# Nanobody mutations against a bacterial alpha-L-rhamnosidase

Target, alpha-L-rhamnosidase: MKVSQLRCEYLDNPLGIDEREPRLSWIVTSEARGQRQTAYQIRVASDIDKLLSGKADLWDSGKVASDETVNVVYQGKPLVSRQRCFWQVRVWDKNSNVSKWSSSARWSMGLLNKEDWQSE

Starting nanobody, numbered sequentially along the chain: QVQLVESGGALVQPGGSLRLSCAASGFTDPPDTLRWYRQAPGKEREWVAGMLADQGITSYEDSVKGRFTISRDDARNTVYLQMNSLKPEDTAVYYCNVDAYGNYWGQGTQVTVSS

Backbone model:
Amino acid sequence: MKVSQLRCEYLDNPLGIDEREPRLSWIVTSEARGQRQTAYQIRVASDIDKLLSGKADLWDSGKVASDETVNVVYQGKPLVSRQRCFWQVRVWDKNSNVSKWSSSARWSMGLLNKEDWQSE
Amino acid sequence: QVQLVESGGALVQPGGSLRLSCAASGFTDPPDTLRWYRQAPGKEREWVAGMLADQGITSYEDSVKGRFTISRDDARNTVYLQMNSLKPEDTAVYYCNVDAYGNYWGQGTQVTVSS
Repeated sequence: MKVSQLRCEYLDNPLGIDEREPRLSWIVTSEARGQRQTAYQIRVASDIDKLLSGKADLWDSGKVASDETVNVVYQGKPLVSRQRCFWQVRVWDKNSNVSKWSSSARWSMGLLNKEDWQSE
Repeated sequence: QVQLVESGGALVQPGGSLRLSCAASGFTDPPDTLRWYRQAPGKEREWVAGMLADQGITSYEDSVKGRFTISRDDARNTVYLQMNSLKPEDTAVYYCNVDAYGNYWGQGTQVTVSS
């Protein structure tokens, strides 16, 4: 199984998200008929260096038993204004085989508090 | 079975260059998330470089930026670390790491930078 088209709030690599717990989504494909996702794992890091070093400083979901590939709500450390987020996902199939990690994707937070607007 | 075998470690003078290789075998698909770590005597293992090979994204620990280059040879499933302008502080055992269907490590190769 292959994971692609990672989206945050249903957008490709968005900037300035104002939803504090954004919804994540991806697409799973397989050449095998009847294959399906049975679990996922998400890693989110504050910069690409940390993601590439295997340090998920914002969120590591661990293996979550689920067939959901849409509307997966961010449940990591509280996000702050202008936070950059870099993430990957991998999935398990019905035979418990795990995929490779997806290509990395990203999003950033907008100004989440009124006070942040005044400091501009 | 998955195996990672590092090679190319040697004794080299300061300012010299060295190319490390990591032969990856037993993977169903070529590995994509590739890393190098190092461990100096008495220190913890530290990340040195990483890549997302399919996206062509690379990243480096600050002390090696501009001196080290991570790359992959798709034809042979080999990960490289080109190390230039070597310093005594680069003396360590260097480990290849693949984060794919699991987290896989090689046995390491010794690099010594000394006069």

All structures and binding effects described here are computed predictions, not measurements.

## CDR2 and the target helix

The first mutant carries I57L in CDR2, where the isoleucine rests against the target's I48. Its predicted affinity for the target is maintained, and the starting design remains the running best. The leucine only grazes target I48, L52 and S104, so this hydrophobic swap seems to offer nothing extra.

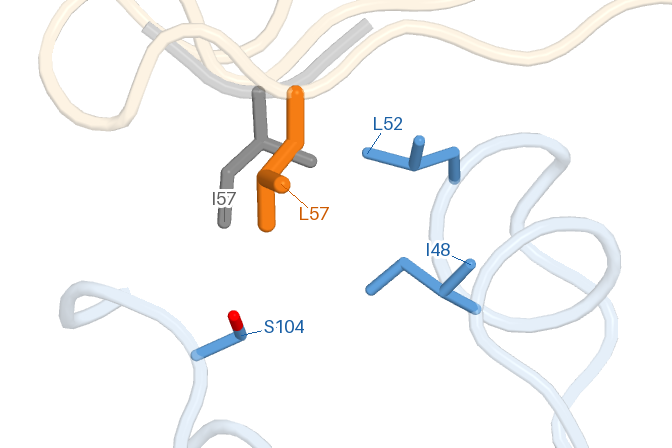
I57L beside target I48, L52 and S104, with the old side chain gray, the new one orange and target residues blue. Only one of the repeated predictions is pictured each time, with dashes for its possible hydrogen bonds; the text goes by what most predictions agree on, which may be fewer bonds.

S59H replaces a CDR2 serine that hydrogen-bonds to target D49 and packs against target D49 and L52. Calculations indicate that the mutation disfavors complex formation. The mutant has no reliable pose, but an imidazole ring may be too large for a spot where a small hydroxyl fits against the helix.

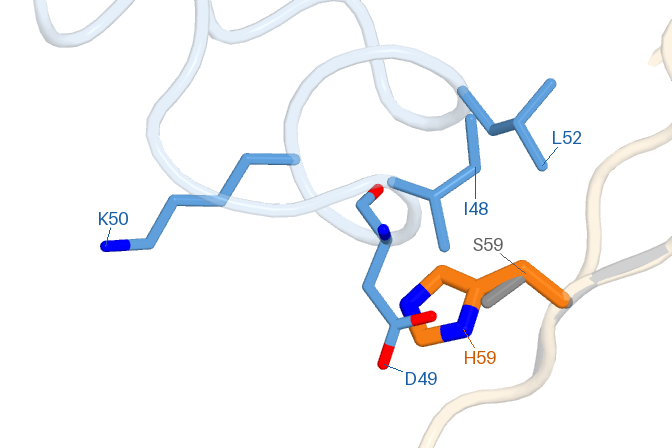
S59H laid onto the earlier design's pose, with target I48, D49, K50 and L52.

## CDR3 and CDR1 at the target's strands and loop

A100F changes a CDR3 alanine whose backbone hydrogen-bonds to target R90. Predicted affinity turns out lower. The complex cannot be modelled with confidence; one possibility is that a bulky, nonpolar ring is hard to accommodate near the target's charged R90 and K100.

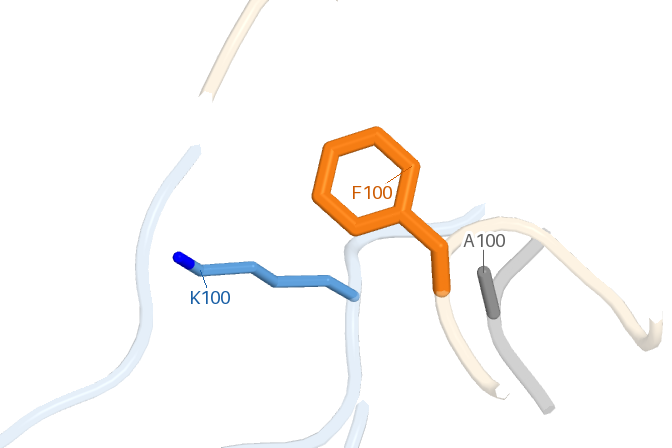
A100F next to target K100.

Y101E alters the next CDR3 residue, a tyrosine lying against V98, S99 and K100 of the target loop. The mutant's computed affinity decreases, and no dependable binding mode emerges. Glutamate could in principle pair with the lysine, but that apparently does not make up for losing the ring's broad packing surface.

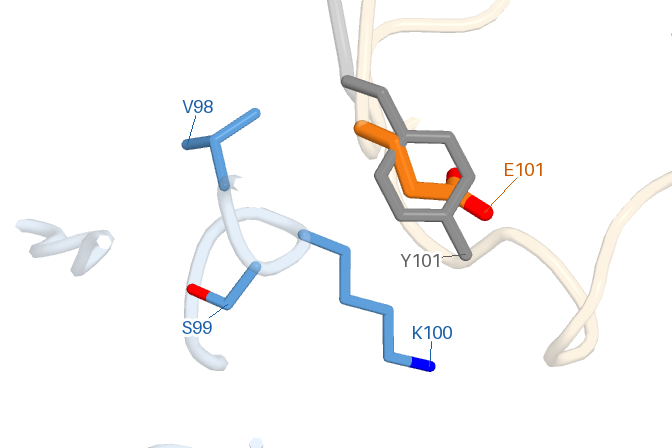
Y101E with target V98, S99 and K100.

R35Y removes a CDR1 arginine that hydrogen-bonds to the backbone of target L52 and packs on target L52 and S53, while sitting near the like-charged target R43. The mutation is predicted to disfavor binding, and the pose is uncertain. The arginine's reach and hydrogen bond probably outweigh any repulsion it causes.

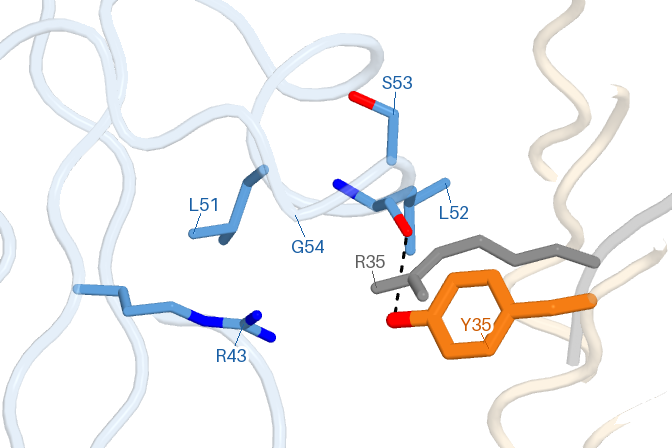
R35Y with target R43, L51, L52, S53 and G54.

T33N changes a CDR1 threonine that only brushes target Q88 and W101. Modelled affinity comes out higher, and this mutant becomes the running best, so subsequent mutants carry N33. The asparagine touches the same residues just as lightly, leaving the gain unexplained by contacts.

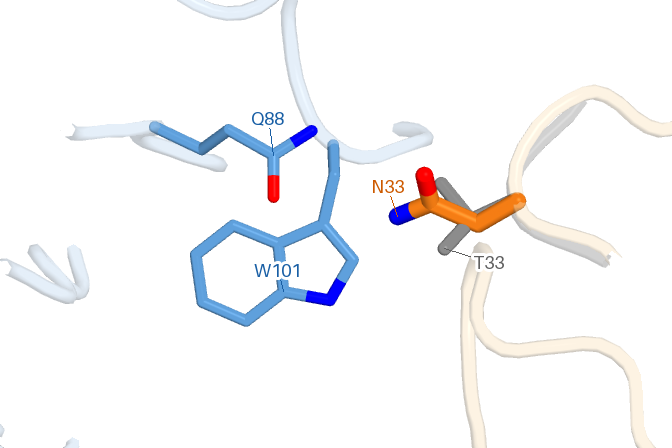
T33N near target Q88 and W101.

## Polar and aromatic positions across the CDRs

D54S replaces a CDR2 aspartate that has no consistent contact with the target in the running best. Predicted affinity decreases sharply, and the mutant cannot be placed reliably. The contacts do not account for this, though the negative charge may complement a basic target surface or help shape CDR2.

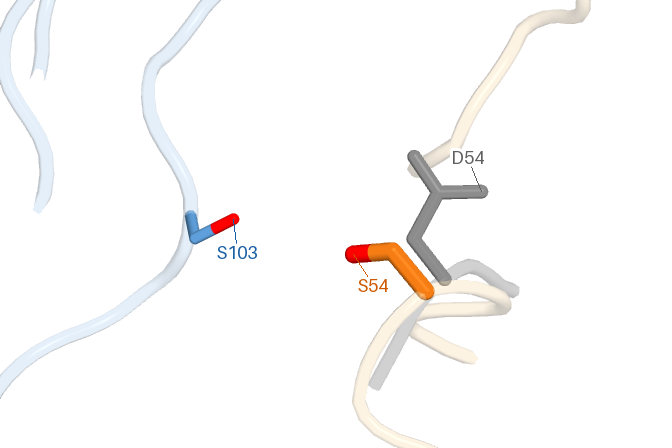
D54S near target S103.

Y101K returns to the CDR3 tyrosine, which in the running best packs against target V98 and K100. Calculations indicate that lysine disfavors the complex. It keeps the contact with target V98 but loses the one with K100, plausibly because a thin, positive side chain is a poor partner for another lysine.

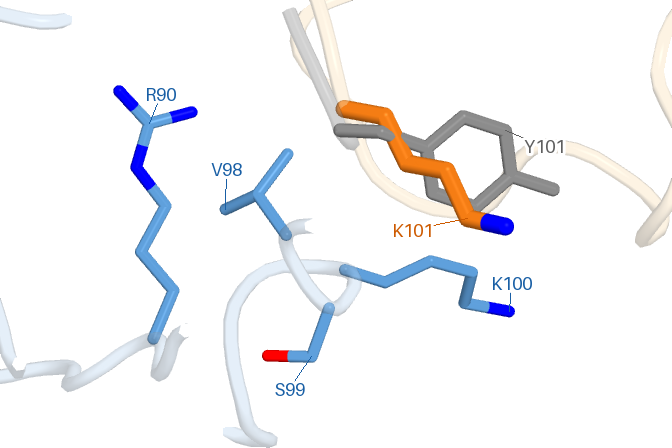
Y101K with target R90, V98, S99 and K100.

R35F again replaces the arginine that packs on target L52 and S53 and hydrogen-bonds to the helix backbone. Computed affinity turns out much lower, with no trustworthy pose. Both aromatics lose ground here, and phenylalanine cannot donate a side-chain hydrogen bond at all, which suggests the position needs a long polar donor.

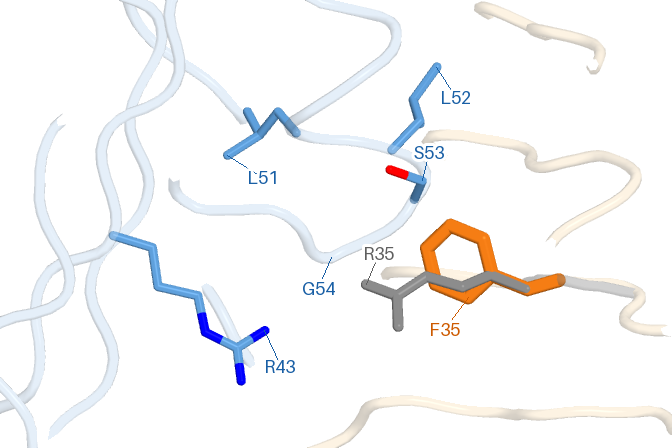
R35F laid onto the earlier design's pose, with target R43, L51, L52, S53 and G54.

S59N puts an amide in place of the serine that hydrogen-bonds to target D49 and lies against target L52. The mutant's predicted affinity drops steeply, and its binding mode is unresolved. Asparagine and histidine can both donate hydrogen bonds, so serine's small size and particular geometry are probably what count.

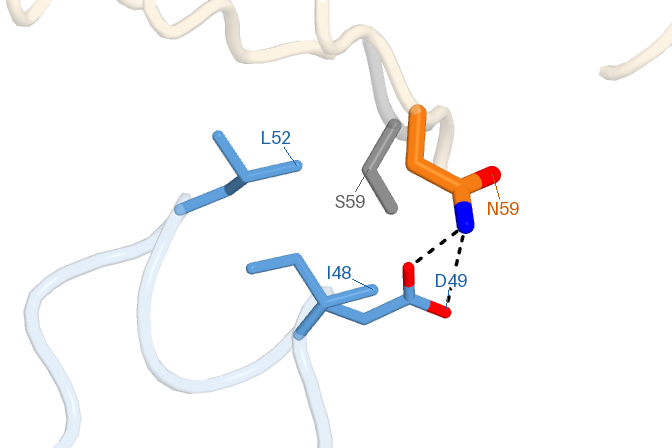
S59N with target I48, D49 and L52.

## CDR3 along the target loop

A100L enlarges the alanine that holds target R90 through a backbone hydrogen bond. Modelling indicates that the mutation disfavors complex formation. The leucine keeps that bond and adds packing against target K100, so extra contact alone is not enough. As with phenylalanine, hydrophobic bulk seems ill suited to these charged surroundings.

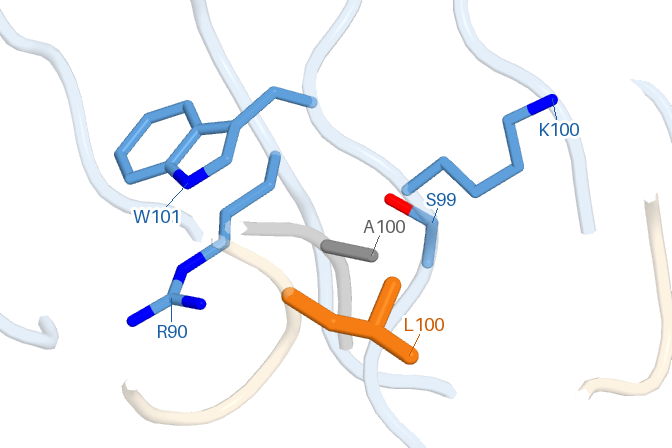
A100L with target R90, S99, K100 and W101.

G102S adds a side chain to a CDR3 glycine that makes only glancing contact with target R90. Predicted affinity is far lower, and no confident placement is found. Glycine may allow a backbone turn that serine strains, or there may be no room for a side chain.

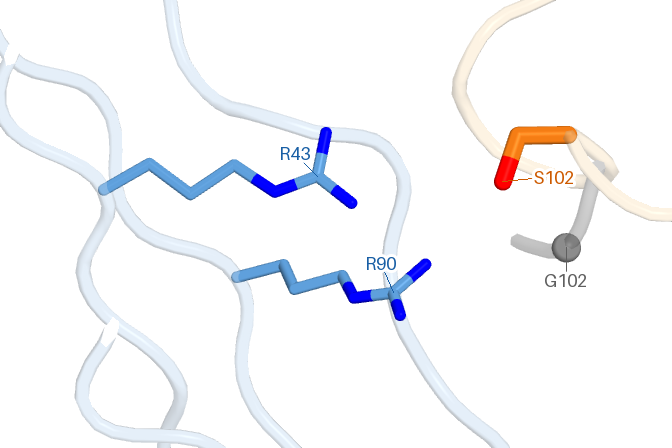
G102S laid onto the earlier design's pose, with target R43 and R90.

Y101W puts a larger aromatic in place of the tyrosine that rests on target V98 and K100. The mutant's computed affinity is about the same, and the running best is unchanged. The tryptophan covers target V98, S99 and K100, and binder D29 gains a salt bridge to target K100. These additions bring no clear advantage, suggesting that either ring supplies the packing needed.

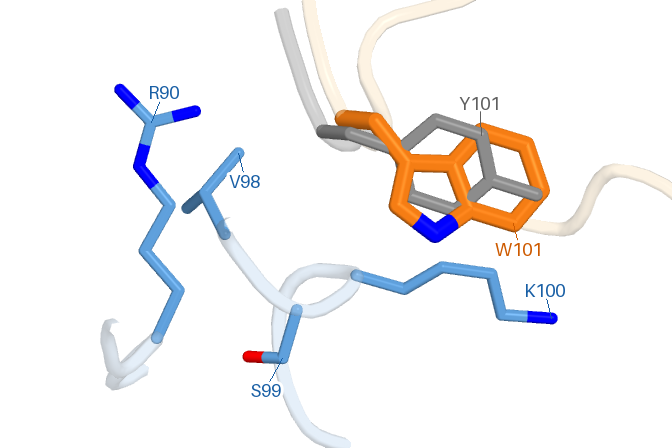
Y101W with target R90, V98, S99 and K100.

Y101L swaps the same tyrosine, with its contacts to target V98 and K100, for an aliphatic residue. Calculations indicate that this strongly disfavors the complex, and they yield no reliable pose. Taken with glutamate, lysine and tryptophan, the result implies that a flat aromatic face matters more than hydrophobicity alone.

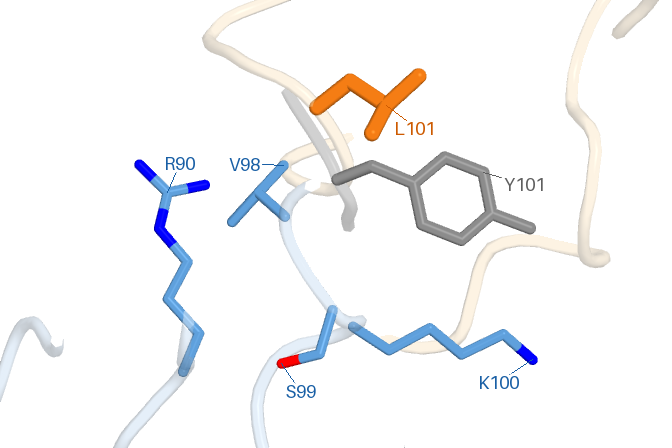
Y101L with target R90, V98, S99 and K100.

## Around the target's K100, W101 and L52

D29S shortens and neutralizes a CDR1 aspartate that packs against target K100. Predicted affinity turns out lower. The serine scarcely reaches the lysine, and the mutant likely gives up both packing and a helpful opposite charge.

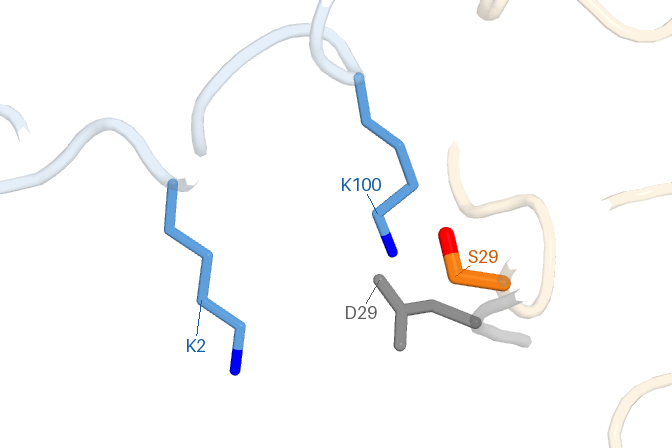
D29S with target K2 and K100.

G50N changes a CDR2 glycine that just grazes target L52. The mutant's modelled affinity decreases greatly, and the pose is in doubt. The absence of a side chain may be what lets the target helix approach closely.

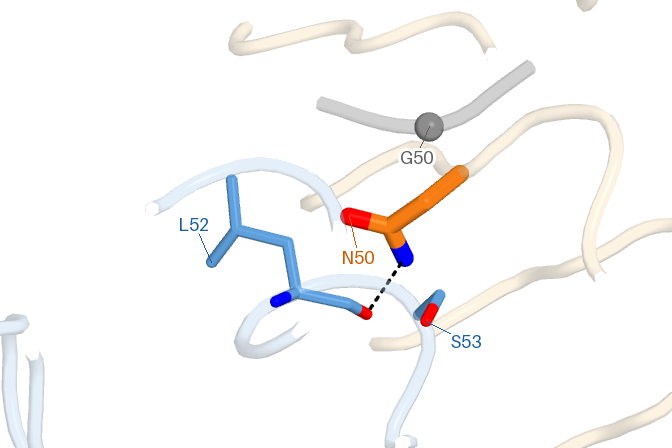
G50N with target L52 and S53.

N33R replaces the asparagine introduced earlier, which lightly touches target Q88 and W101. The mutation is predicted to disfavor binding strongly, and no dependable complex emerges. Threonine and asparagine are both compact and neutral, whereas arginine may crowd the site and adds positive charge facing an already basic surface.

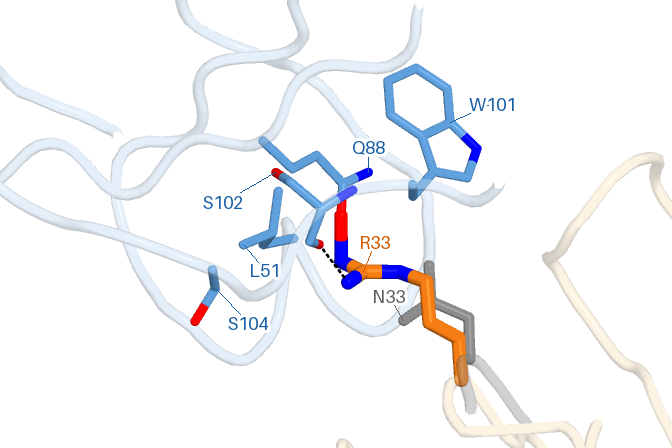
N33R with target L51, Q88, W101, S102 and S104.

A100D places an acid at the CDR3 alanine whose backbone bonds to target R90. Predicted affinity comes out far higher, and this mutant becomes the running best. The bond to target R90 gives way to packing on target K100 and a hydrogen bond to the backbone of target W101. Elsewhere, binder D99 gains a backbone hydrogen bond to target W101 and binder I57 now packs on target L52, while binder Y101 loses target V98. Unlike phenylalanine or leucine, a short carboxylate can accept a hydrogen bond and complement the nearby positive charge, which probably explains the difference.

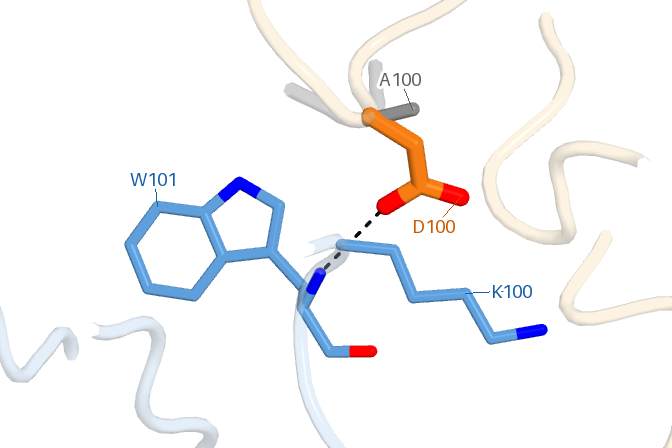
A100D with target K100 and W101.

## The resulting complex

The best design overall carries T33N and A100D. It is predicted to bind far better than the starting nanobody, and its interface is modelled with confidence. In this complex, binder D54 forms a salt bridge with target K100, a possible clue to the cost of D54S.

Final nanobody: QVQLVESGGALVQPGGSLRLSCAASGFTDPPDNLRWYRQAPGKEREWVAGMLADQGITSYEDSVKGRFTISRDDARNTVYLQMNSLKPEDTAVYYCNVDDYGNYWGQGTQVTVSS

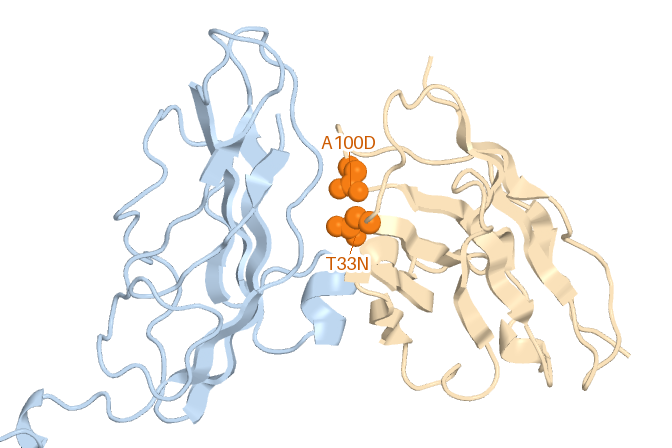
The whole final complex, with the target pale blue, the binder pale orange and the side chains that differ from the start as orange spheres.

## What the target wants from a binder

Along the target helix, the predictions favor small residues at the closest approaches: binder S59, which bonds to target D49, and binder G50. Binder R35 is preferred over aromatics for reaching the backbone of target L52, and position 57 accepts isoleucine or leucine. Binder Y37, W47 and K65 also contact the helix, while binder Q55 meets target S103 and S104, but these positions are untested.

At the target's basic strands and loop, the predictions favor acids: aspartate at binder positions 29, 54 and 100, alongside the untested D99 that pairs with target R43. They also favor tyrosine or tryptophan at binder position 101, glycine at 102 and asparagine at 33. They disfavor hydrophobic bulk at 100, nonaromatic residues at 101, arginine at 33 and larger side chains at 50, 59 and 102, even where the existing residue hardly touches the target.